# Mutating a minibinder against a phage regulatory CII family protein

The target was a bacterial protein of the phage regulatory CII family.

Target sequence: MMWIDALRTAVNQYPGGRPAVALRLCKSDEVLRKELANTSSTHKLGLSDTQQIVEMLSEQGIDCSGFKSAVDAACVSPATVASACLHMLAADSSKEMADVVSEVAMSLSDQHMSDNDRRRVDREIQQAIEKLTALRAAVNARHAKDNEGRED

Starting binder sequence: HETQGEKNKKIAPILQVIAANMYAGADRYVAAFRRLQKAPPDSREARRLRRKMRRIMRRLVRLIARFFELIA

This is the structural model for those sequences.
Amino acid sequence: MMWIDALRTAVNQYPGGRPAVALRLCKSDEVLRKELANTSSTHKLGLSDTQQIVEMLSEQGIDCSGFKSAVDAACVSPATVASACLHMLAADSSKEMADVVSEVAMSLSDQHMSDNDRRRVDREIQQAIEKLTALRAAVNARHAKDNEGRED
Amino acid sequence: HETQGEKNKKIAPILQVIAANMYAGADRYVAAFRRLQKAPPDSREARRLRRKMRRIMRRLVRLIARFFELIA
């Protein structure tokens, strides 16, 4: 699913719909419709407006996971995905999680979590997220390869 | 009355053991996979290695679950 399709679907769930979102962005509903349709060279949704839309949707508790997944997938190298050995990525993901466990263990040994402890744990968590994002992309690529020529 | 700091001190060495076991498990998984790549396809050895790899991964999953239980 393209990121723009996921975002359009989520916007329609906002209270008052796309018109209410457009109002918050100081745009006409017609301009936002064209931007979300993504069929016009003169109406392109900018990153700043996209970020604001996601914040608005989150404030209302509207599920943005489809959009976030699509953006994450766009940030993963195709070469990493094409060379994907799922067994190796699973093992790598387990090692990154072990790093998170190790950093948490070190942080807890002090009886008090310092700002430096929190930053180290955050860094390891971010690295684990990056590996899991790569794993998800590799799973999706394998699925696509196994289903070439199918329409599901 | 045990404080959160005292609980954290007891948990920390357990988490370090969990991390060490996860590292070792991941290394054994890769070693088994490399042997599987060299085994004749559809052989008894290939099937044995796949079962071994599944067991290792189930243990890794249990270690991760234990981690979350301990920090809850």

All structures and effects on binding described here were predicted by computer rather than measured.

## 1. K9L and Y23R

The predicted grip of the K9L/Y23R variant on the target tightened. In the binder's first helix, Lys9 had rested against target Gln111, whereas Leu9 lay against Ser109. Tyr23 had touched target Ala98 and hydrogen-bonded to Asp99; the positively charged Arg23 formed a salt bridge with that aspartate instead. Binder Gln16 also gained a hydrogen bond to target Ser102. Neither mutation could be credited alone, and both were kept in the reference, the best design so far.

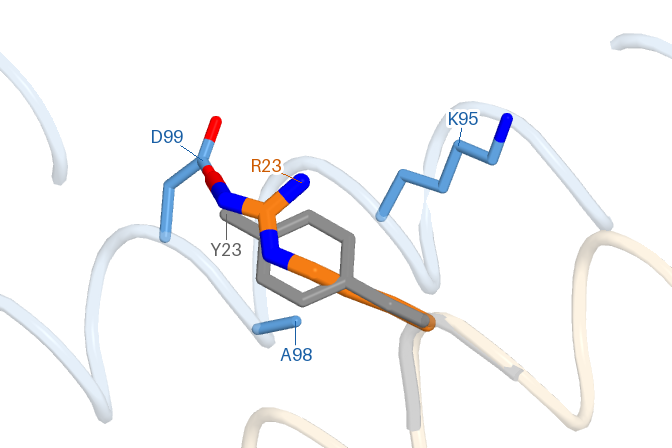
Y23R beside target Lys95, Ala98 and Asp99, with the old side chain gray, the new one orange and target residues blue. Throughout, dashed lines are the polar contacts of just the one model drawn; only those that persist from model to model count as bonds in the text.

## 2. A26V

Upon A26V, the complex was predicted to form about as readily as with the reference. Ala26, in the first helix, had touched target Lys95, and the larger valine also reached Ala91 and Ser94. Binder Arg23 gained a hydrogen bond to target Ser102, but binder Asp27 lost its salt bridge to Lys95. Gains and losses may have cancelled, and the reference stood.

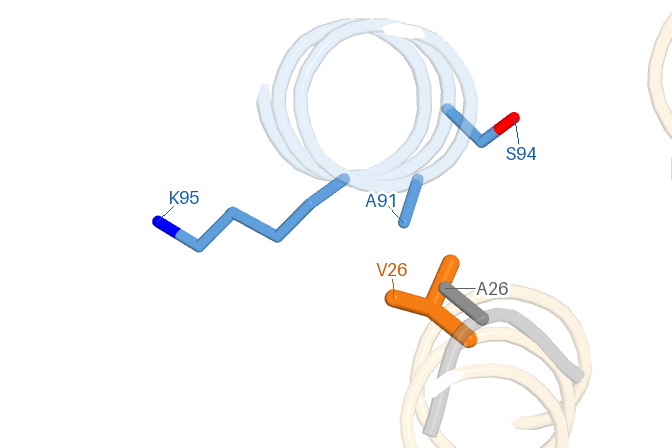
A26V beside target Ala91, Ser94 and Lys95.

## 3. L60I

The L60I form of the binder was predicted to grip the target more tightly. Leu60, in the second helix, had only grazed target Ser94, whereas isoleucine settled against it. These side chains are equal in size, so branching nearer the backbone probably gave a closer fit. This variant became the reference.

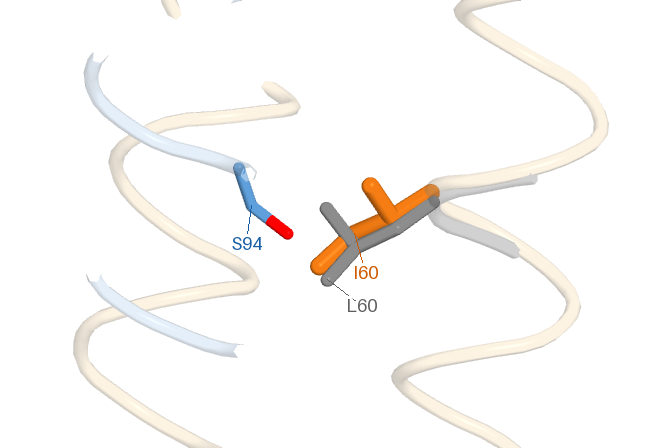
L60I beside target Ser94.

## 4. A19Y and F67M

Much weaker binding was computed for A19Y with F67M. Binder Ala19 had sat against target Val101 and Ser102, while Phe67, in the second helix, had covered target Met97, Val101 and Val104. The variant could not be placed reliably on the target. Tyrosine may have been too bulky for alanine's space, or flexible methionine a poor substitute for a broad ring.

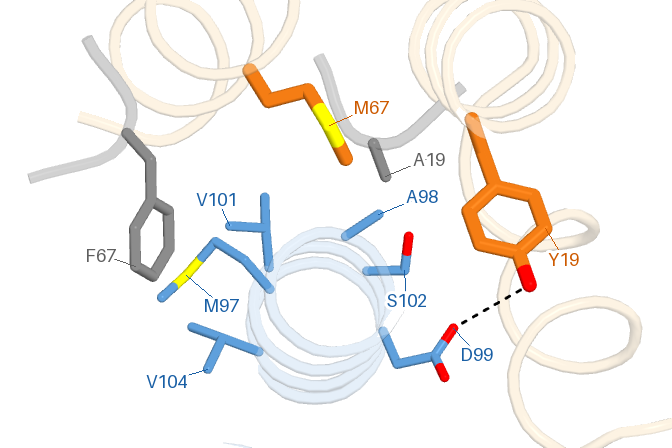
A19Y and F67M near target Met97, Val101, Ser102 and Val104.

## 5. L9F and L15Y

The modelled grip of the L9F/L15Y variant loosened greatly. In the reference's first helix, Leu9 touched target Gln111, and Leu15 lay against target Val101 and Ala105. No dependable structure of the new complex emerged. A large ring with a polar hydroxyl plausibly suited the nonpolar site of Leu15 poorly, although L9F may have contributed.

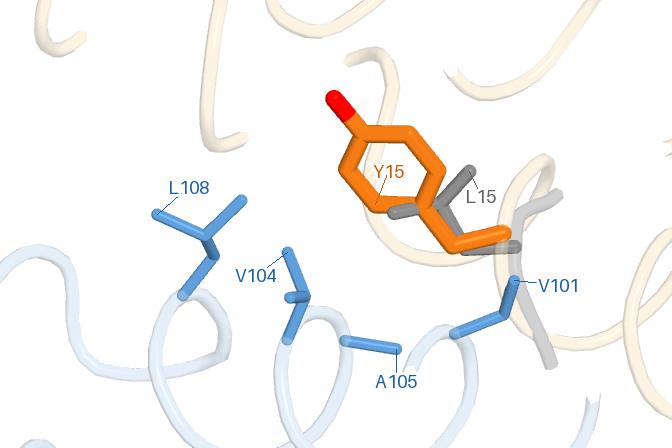
L15Y near target Val101, Val104, Ala105 and Leu108.

## 6. F33L and F68R

Upon F33L and F68R, the complex was predicted to form far less readily. Binder Phe33 had contacted target Cys85, His87 and Met88, and binder Phe68 had leaned on target Met97. The variant's binding geometry was uncertain. Losing either aromatic ring, or placing a charge beside a hydrophobic methionine, could account for the decline.

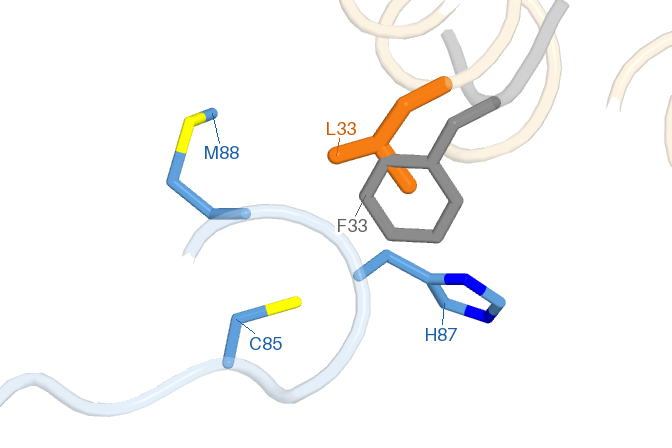
F33L near target Cys85, His87 and Met88.

## 7. L15F and F33T

The L15F/F33T form was predicted to grip the target far less tightly. Binder Phe15 kept leucine's contacts and extended to target Val104 and Leu108, while the small, polar Thr33 retained target His87 and Met88 but lost Cys85. Binder Ile18 gained contact with target Val101, and binder Leu9 left Gln111. Wider contact at position 15 either failed to offset the missing ring at 33 or itself reflected crowding.

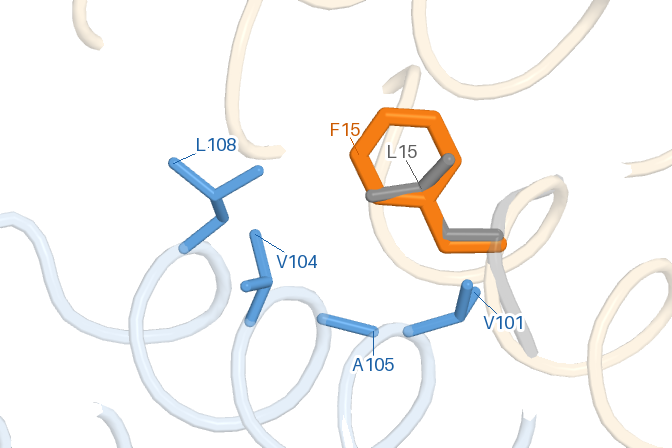
L15F beside target Val101, Val104, Ala105 and Leu108.

## 8. I18L, I60L and F68Y

Computation gave much weaker binding for I18L, I60L and F68Y together. Binder residue 18 only brushed target Val101 before and after, Tyr68 still met target Met97, and binder Met22 gained contact with Val101. Restoring Leu60 gave up the close fit against target Ser94, reversing the gain of variant 3. That probably explained part of the loss; tyrosine's hydroxyl near a nonpolar surface may have added to it.

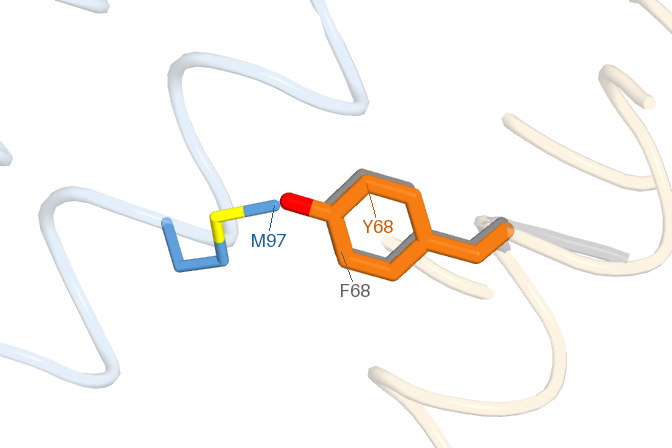
F68Y beside target Met97.

## 9. R23T and I60Y

The predicted grip of the R23T/I60Y variant loosened sharply. The short, neutral Thr23 lost the salt bridge to target Asp99 and scarcely reached Ala98. Tyr60 hydrogen-bonded to the backbone of target Ser94, and binder Met22 reached Val101, but binder Leu15, Met57 and Ile64 parted from target Val101, Ala90 and Met97, respectively. The bulky tyrosine may have wedged the surfaces apart, though its effect was not isolated.

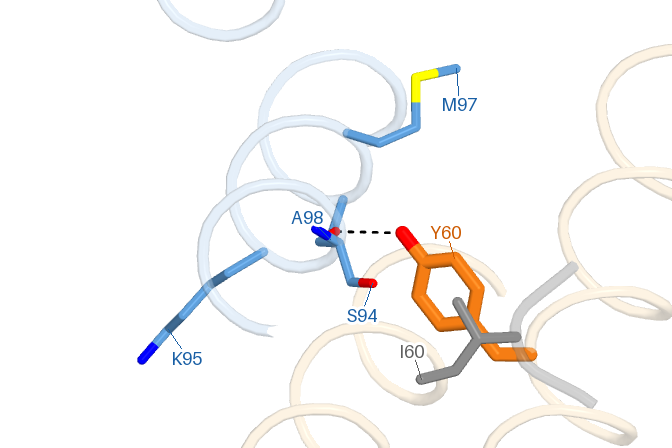
I60Y beside target Ser94, Lys95, Met97 and Ala98.

## 10. Q16E, M53L and A65I

Upon Q16E, M53L and A65I, the modelled complex formed less readily. Binder Glu16 stayed against target Ala105 but lacked glutamine's hydrogen bond to Ser102. In the second helix, Leu53 hardly reached target His87, which the longer methionine had contacted, and position 65 made no lasting target contact in either form. Either weakened interaction could have been responsible.

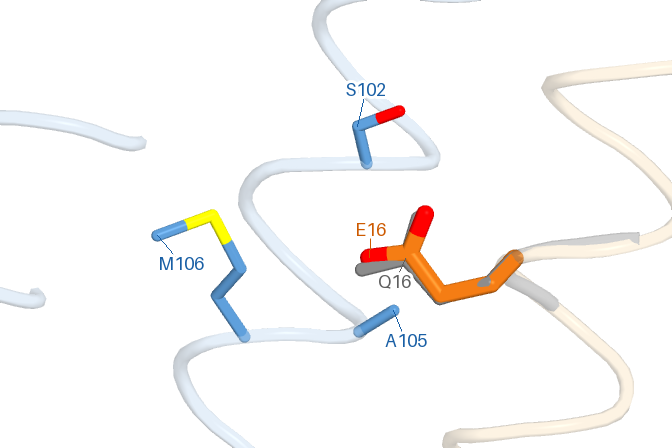
Q16E beside target Ser102, Ala105 and Met106.

## 11. L9K, L15I and R59K

The L9K/L15I/R59K form was expected to grip the target far less tightly. Yet Lys9 still touched target Gln111, Ile15 still met target Val101 and Ala105, and binder position 59 remained without a steady target partner. Binder Gln16 even gained a hydrogen bond to the backbone of target Ser102, and binder Met22 a contact with Val101. The contacts did not explain this result.

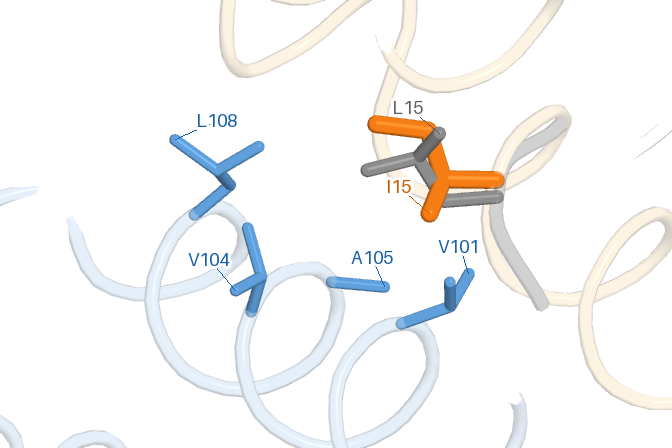
L15I beside target Val101, Val104, Ala105 and Leu108.

## 12. R23Y, A26V and V61G

Tighter binding was computed for R23Y, A26V and V61G together. The restored Tyr23 traded the salt bridge with target Asp99 for a hydrogen bond and lay across Lys95 and Ala98. Val26 again added target Ala91 and Ser94, while position 61 had no stable target contact before or after. Binder Ile18 and Tyr29 gained contacts with target Val101 and Ala91, respectively; binder Leu15 lost Val101, and Asp27 its salt bridge to target Lys95.

Since A26V alone had been neutral, the benefit presumably involved the other mutations or the combination. All three were carried into the new reference.

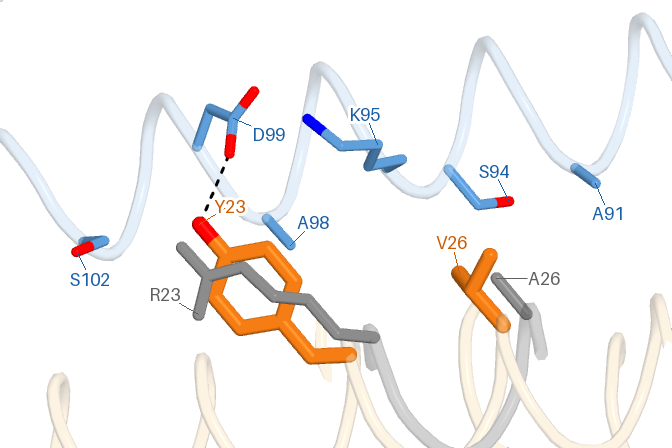
R23Y and A26V beside target Ala91, Ser94, Lys95, Ala98 and Asp99.

## 13. N8Q

The predicted grip of the N8Q variant neither tightened nor loosened appreciably. Near the start of the first helix, glutamine rested on target Leu108 as asparagine had, so the longer amide apparently added little. Binder Phe67 lost contact with target Met97 without evident cost. The reference was retained.

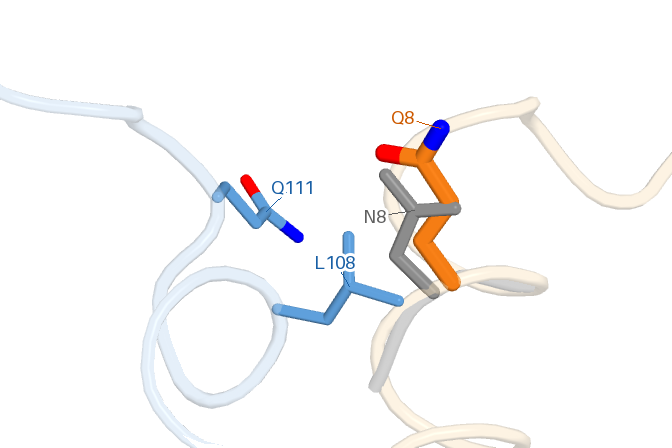
N8Q beside target Leu108 and Gln111.

## 14. G5R and Q16E

Upon G5R and Q16E, the complex was predicted to form about as readily, and neither mutation was kept. Binder position 5 only skimmed target Gln111, and position 16 target Ala105, before and after. In this reference Gln16 already lacked its hydrogen bond to target Ser102, so glutamate may have had less to disrupt than in variant 10.

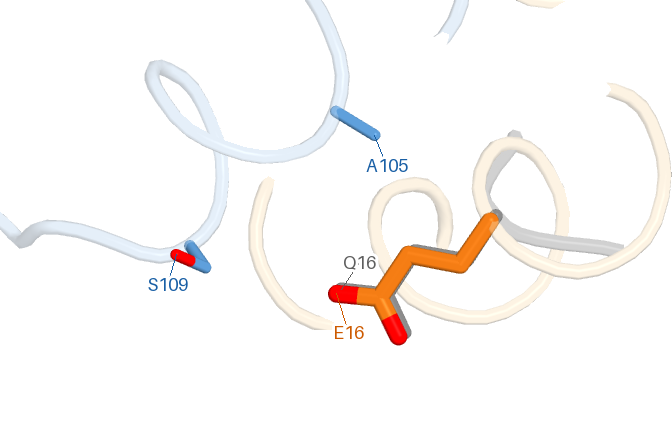
Q16E beside target Ala105 and Ser109.

## 15. L9Q, M22A and F67H

The L9Q/M22A/F67H form was predicted to hold the target far less tightly. Binder Leu9 had touched target Ser109 and Gln111, Met22 had met target Met97 and Ala98, and Phe67 had covered target Met97, Val101 and Val104. No trustworthy arrangement of the complex was found. Each mutation made a hydrophobic side chain smaller or more polar, probably leaving a poorer match for the target's nonpolar face.

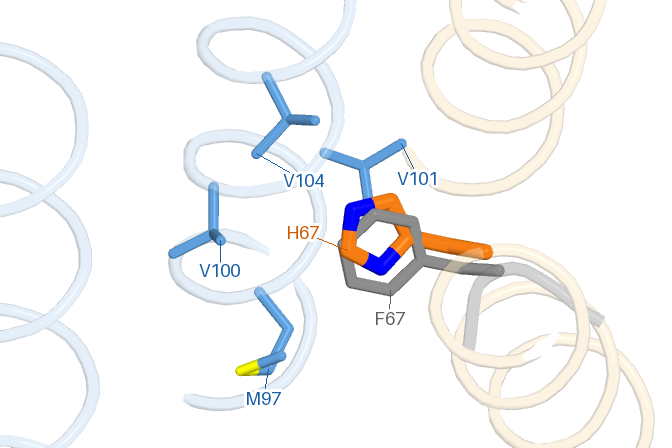
F67H near target Met97, Val100, Val101 and Val104.

## 16. V26W, Y29T and V30M

For V26W, Y29T and V30M, the computed binding was much weaker. In the first helix, Trp26 hydrogen-bonded to the backbone of target Ala91 but lost Ser94. Thr29 lost tyrosine's hydrogen bond to target His87 and its packing against His87 and Ala91. Met30 preserved contact with target Met88, while binder Tyr23 parted from Lys95. Shortening residue 29 was a likely cause, although tryptophan's bulk could also have mattered.

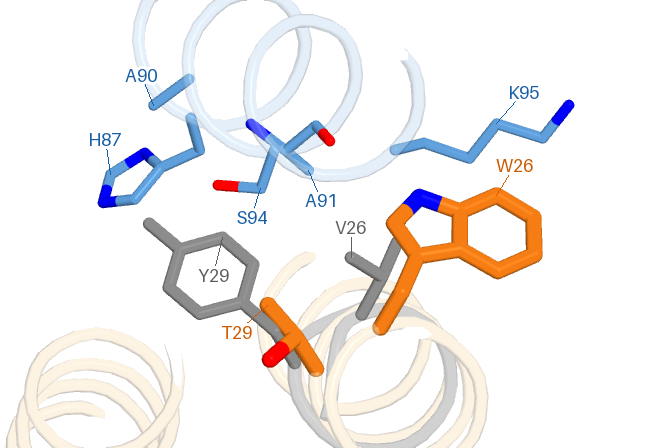
V26W and Y29T beside target His87, Ala91, Ser94 and Lys95.

## 17. M22I

The modelled grip of the M22I variant was essentially unchanged. Binder Ile22 kept methionine's contact with target Ala98 but no longer reached Met97. A shorter hydrophobic side chain seemed sufficient, perhaps because the second helix also covered Met97. The reference kept methionine.

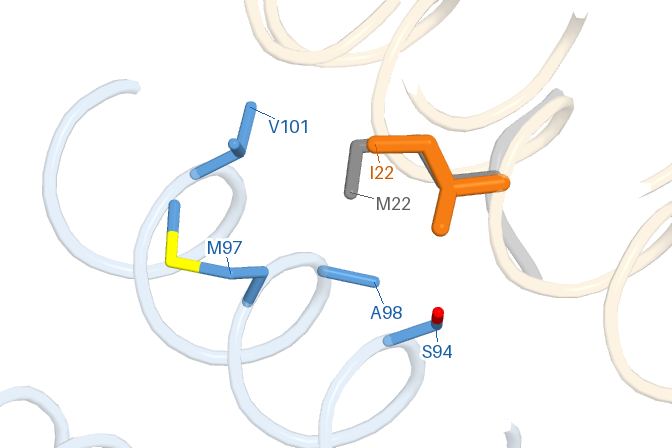
M22I beside target Ser94, Met97, Ala98 and Val101.

## 18. F33Y

Upon F33Y, the complex was expected to form about as readily as before. Binder Tyr33 met target Cys85, His87 and Met88, just as phenylalanine had. Set against the variants carrying leucine or threonine here, this suggested that the ring was useful and the hydroxyl merely tolerated. The mutation was not adopted.

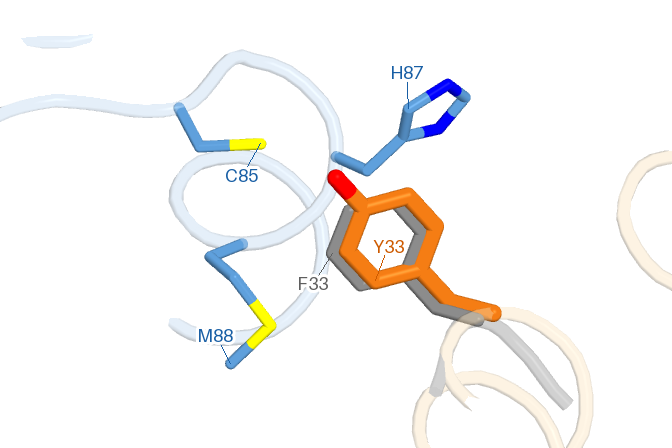
F33Y beside target Cys85, His87 and Met88.

## 19. Q16W and M22K

The Q16W/M22K form was predicted to grip the target far less tightly. Binder Gln16 had lightly touched target Ala105 and Ser109, while Met22 had rested on target Met97 and Ala98. The variant's position on the target could not be established. Burying lysine's charge against nonpolar residues may have been costly, but interference from the large tryptophan could not be excluded.

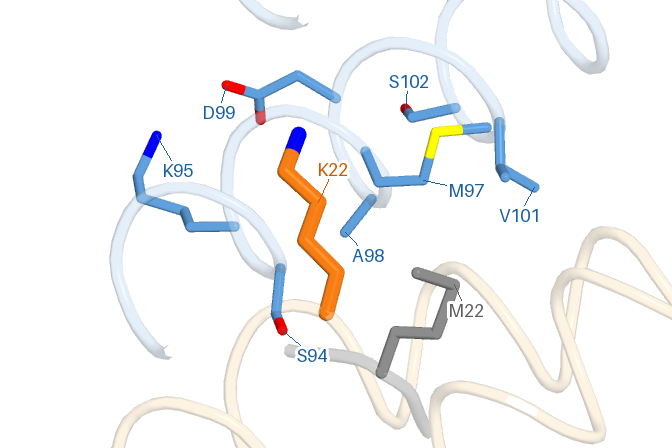
M22K, with the variant laid onto the earlier design's pose, near target Met97, Ala98 and Val101.

## The best design and what the target favors

Variant 12 was the best overall, with far stronger predicted binding than the start, from which it differed by K9L, A26V, L60I and V61G.

Final binder sequence: HETQGEKNLKIAPILQVIAANMYAGVDRYVAAFRRLQKAPPDSREARRLRRKMRRIMRRIGRLIARFFELIA

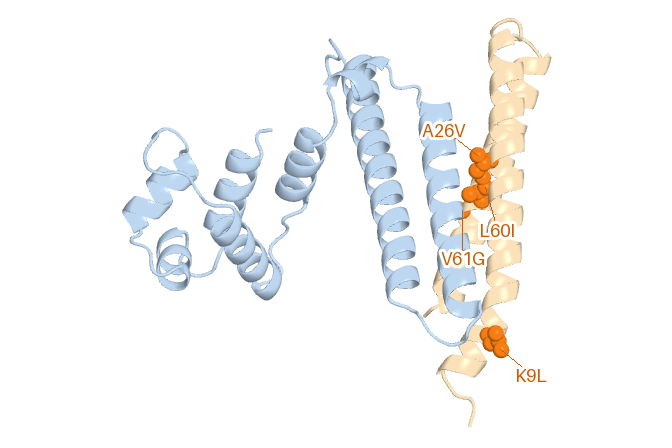
The final complex, with the target pale blue, the binder pale orange and side chains differing from the start as orange spheres.

The predictions favor a closely fitted, mostly hydrophobic surface along the target from Cys85 to Gln111. At its center, binder Ile18, Met22, Ile64, Phe67 and Phe68 cover the target's Met97, Val101 and Val104 patch, with isoleucine also acceptable at 22. Nearby, a small alanine at binder position 19 and leucine at 15 appear preferable. The clearest single preference is for isoleucine over leucine at 60, opposite target Ser94.

Aromatic side chains appear favored at binder positions 33, where phenylalanine and tyrosine both serve, and 29, where tyrosine hydrogen-bonds to target His87. Position 23 suits tyrosine or arginine, each long enough to pair with target Asp99, and 26 accommodates alanine or valine. Peripheral binder positions 5 and 8 seem more forgiving.

The predictions argue against charges at binder positions 22 and 68, large rings at 15, 19, 26 and 60, and smaller replacements for the aromatics at 29, 33 and 67. These cautions are inferences from variants with several mutations. Added hydrogen bonds did not by themselves ensure tighter predicted binding, so the favored designs preserve the surrounding packing first.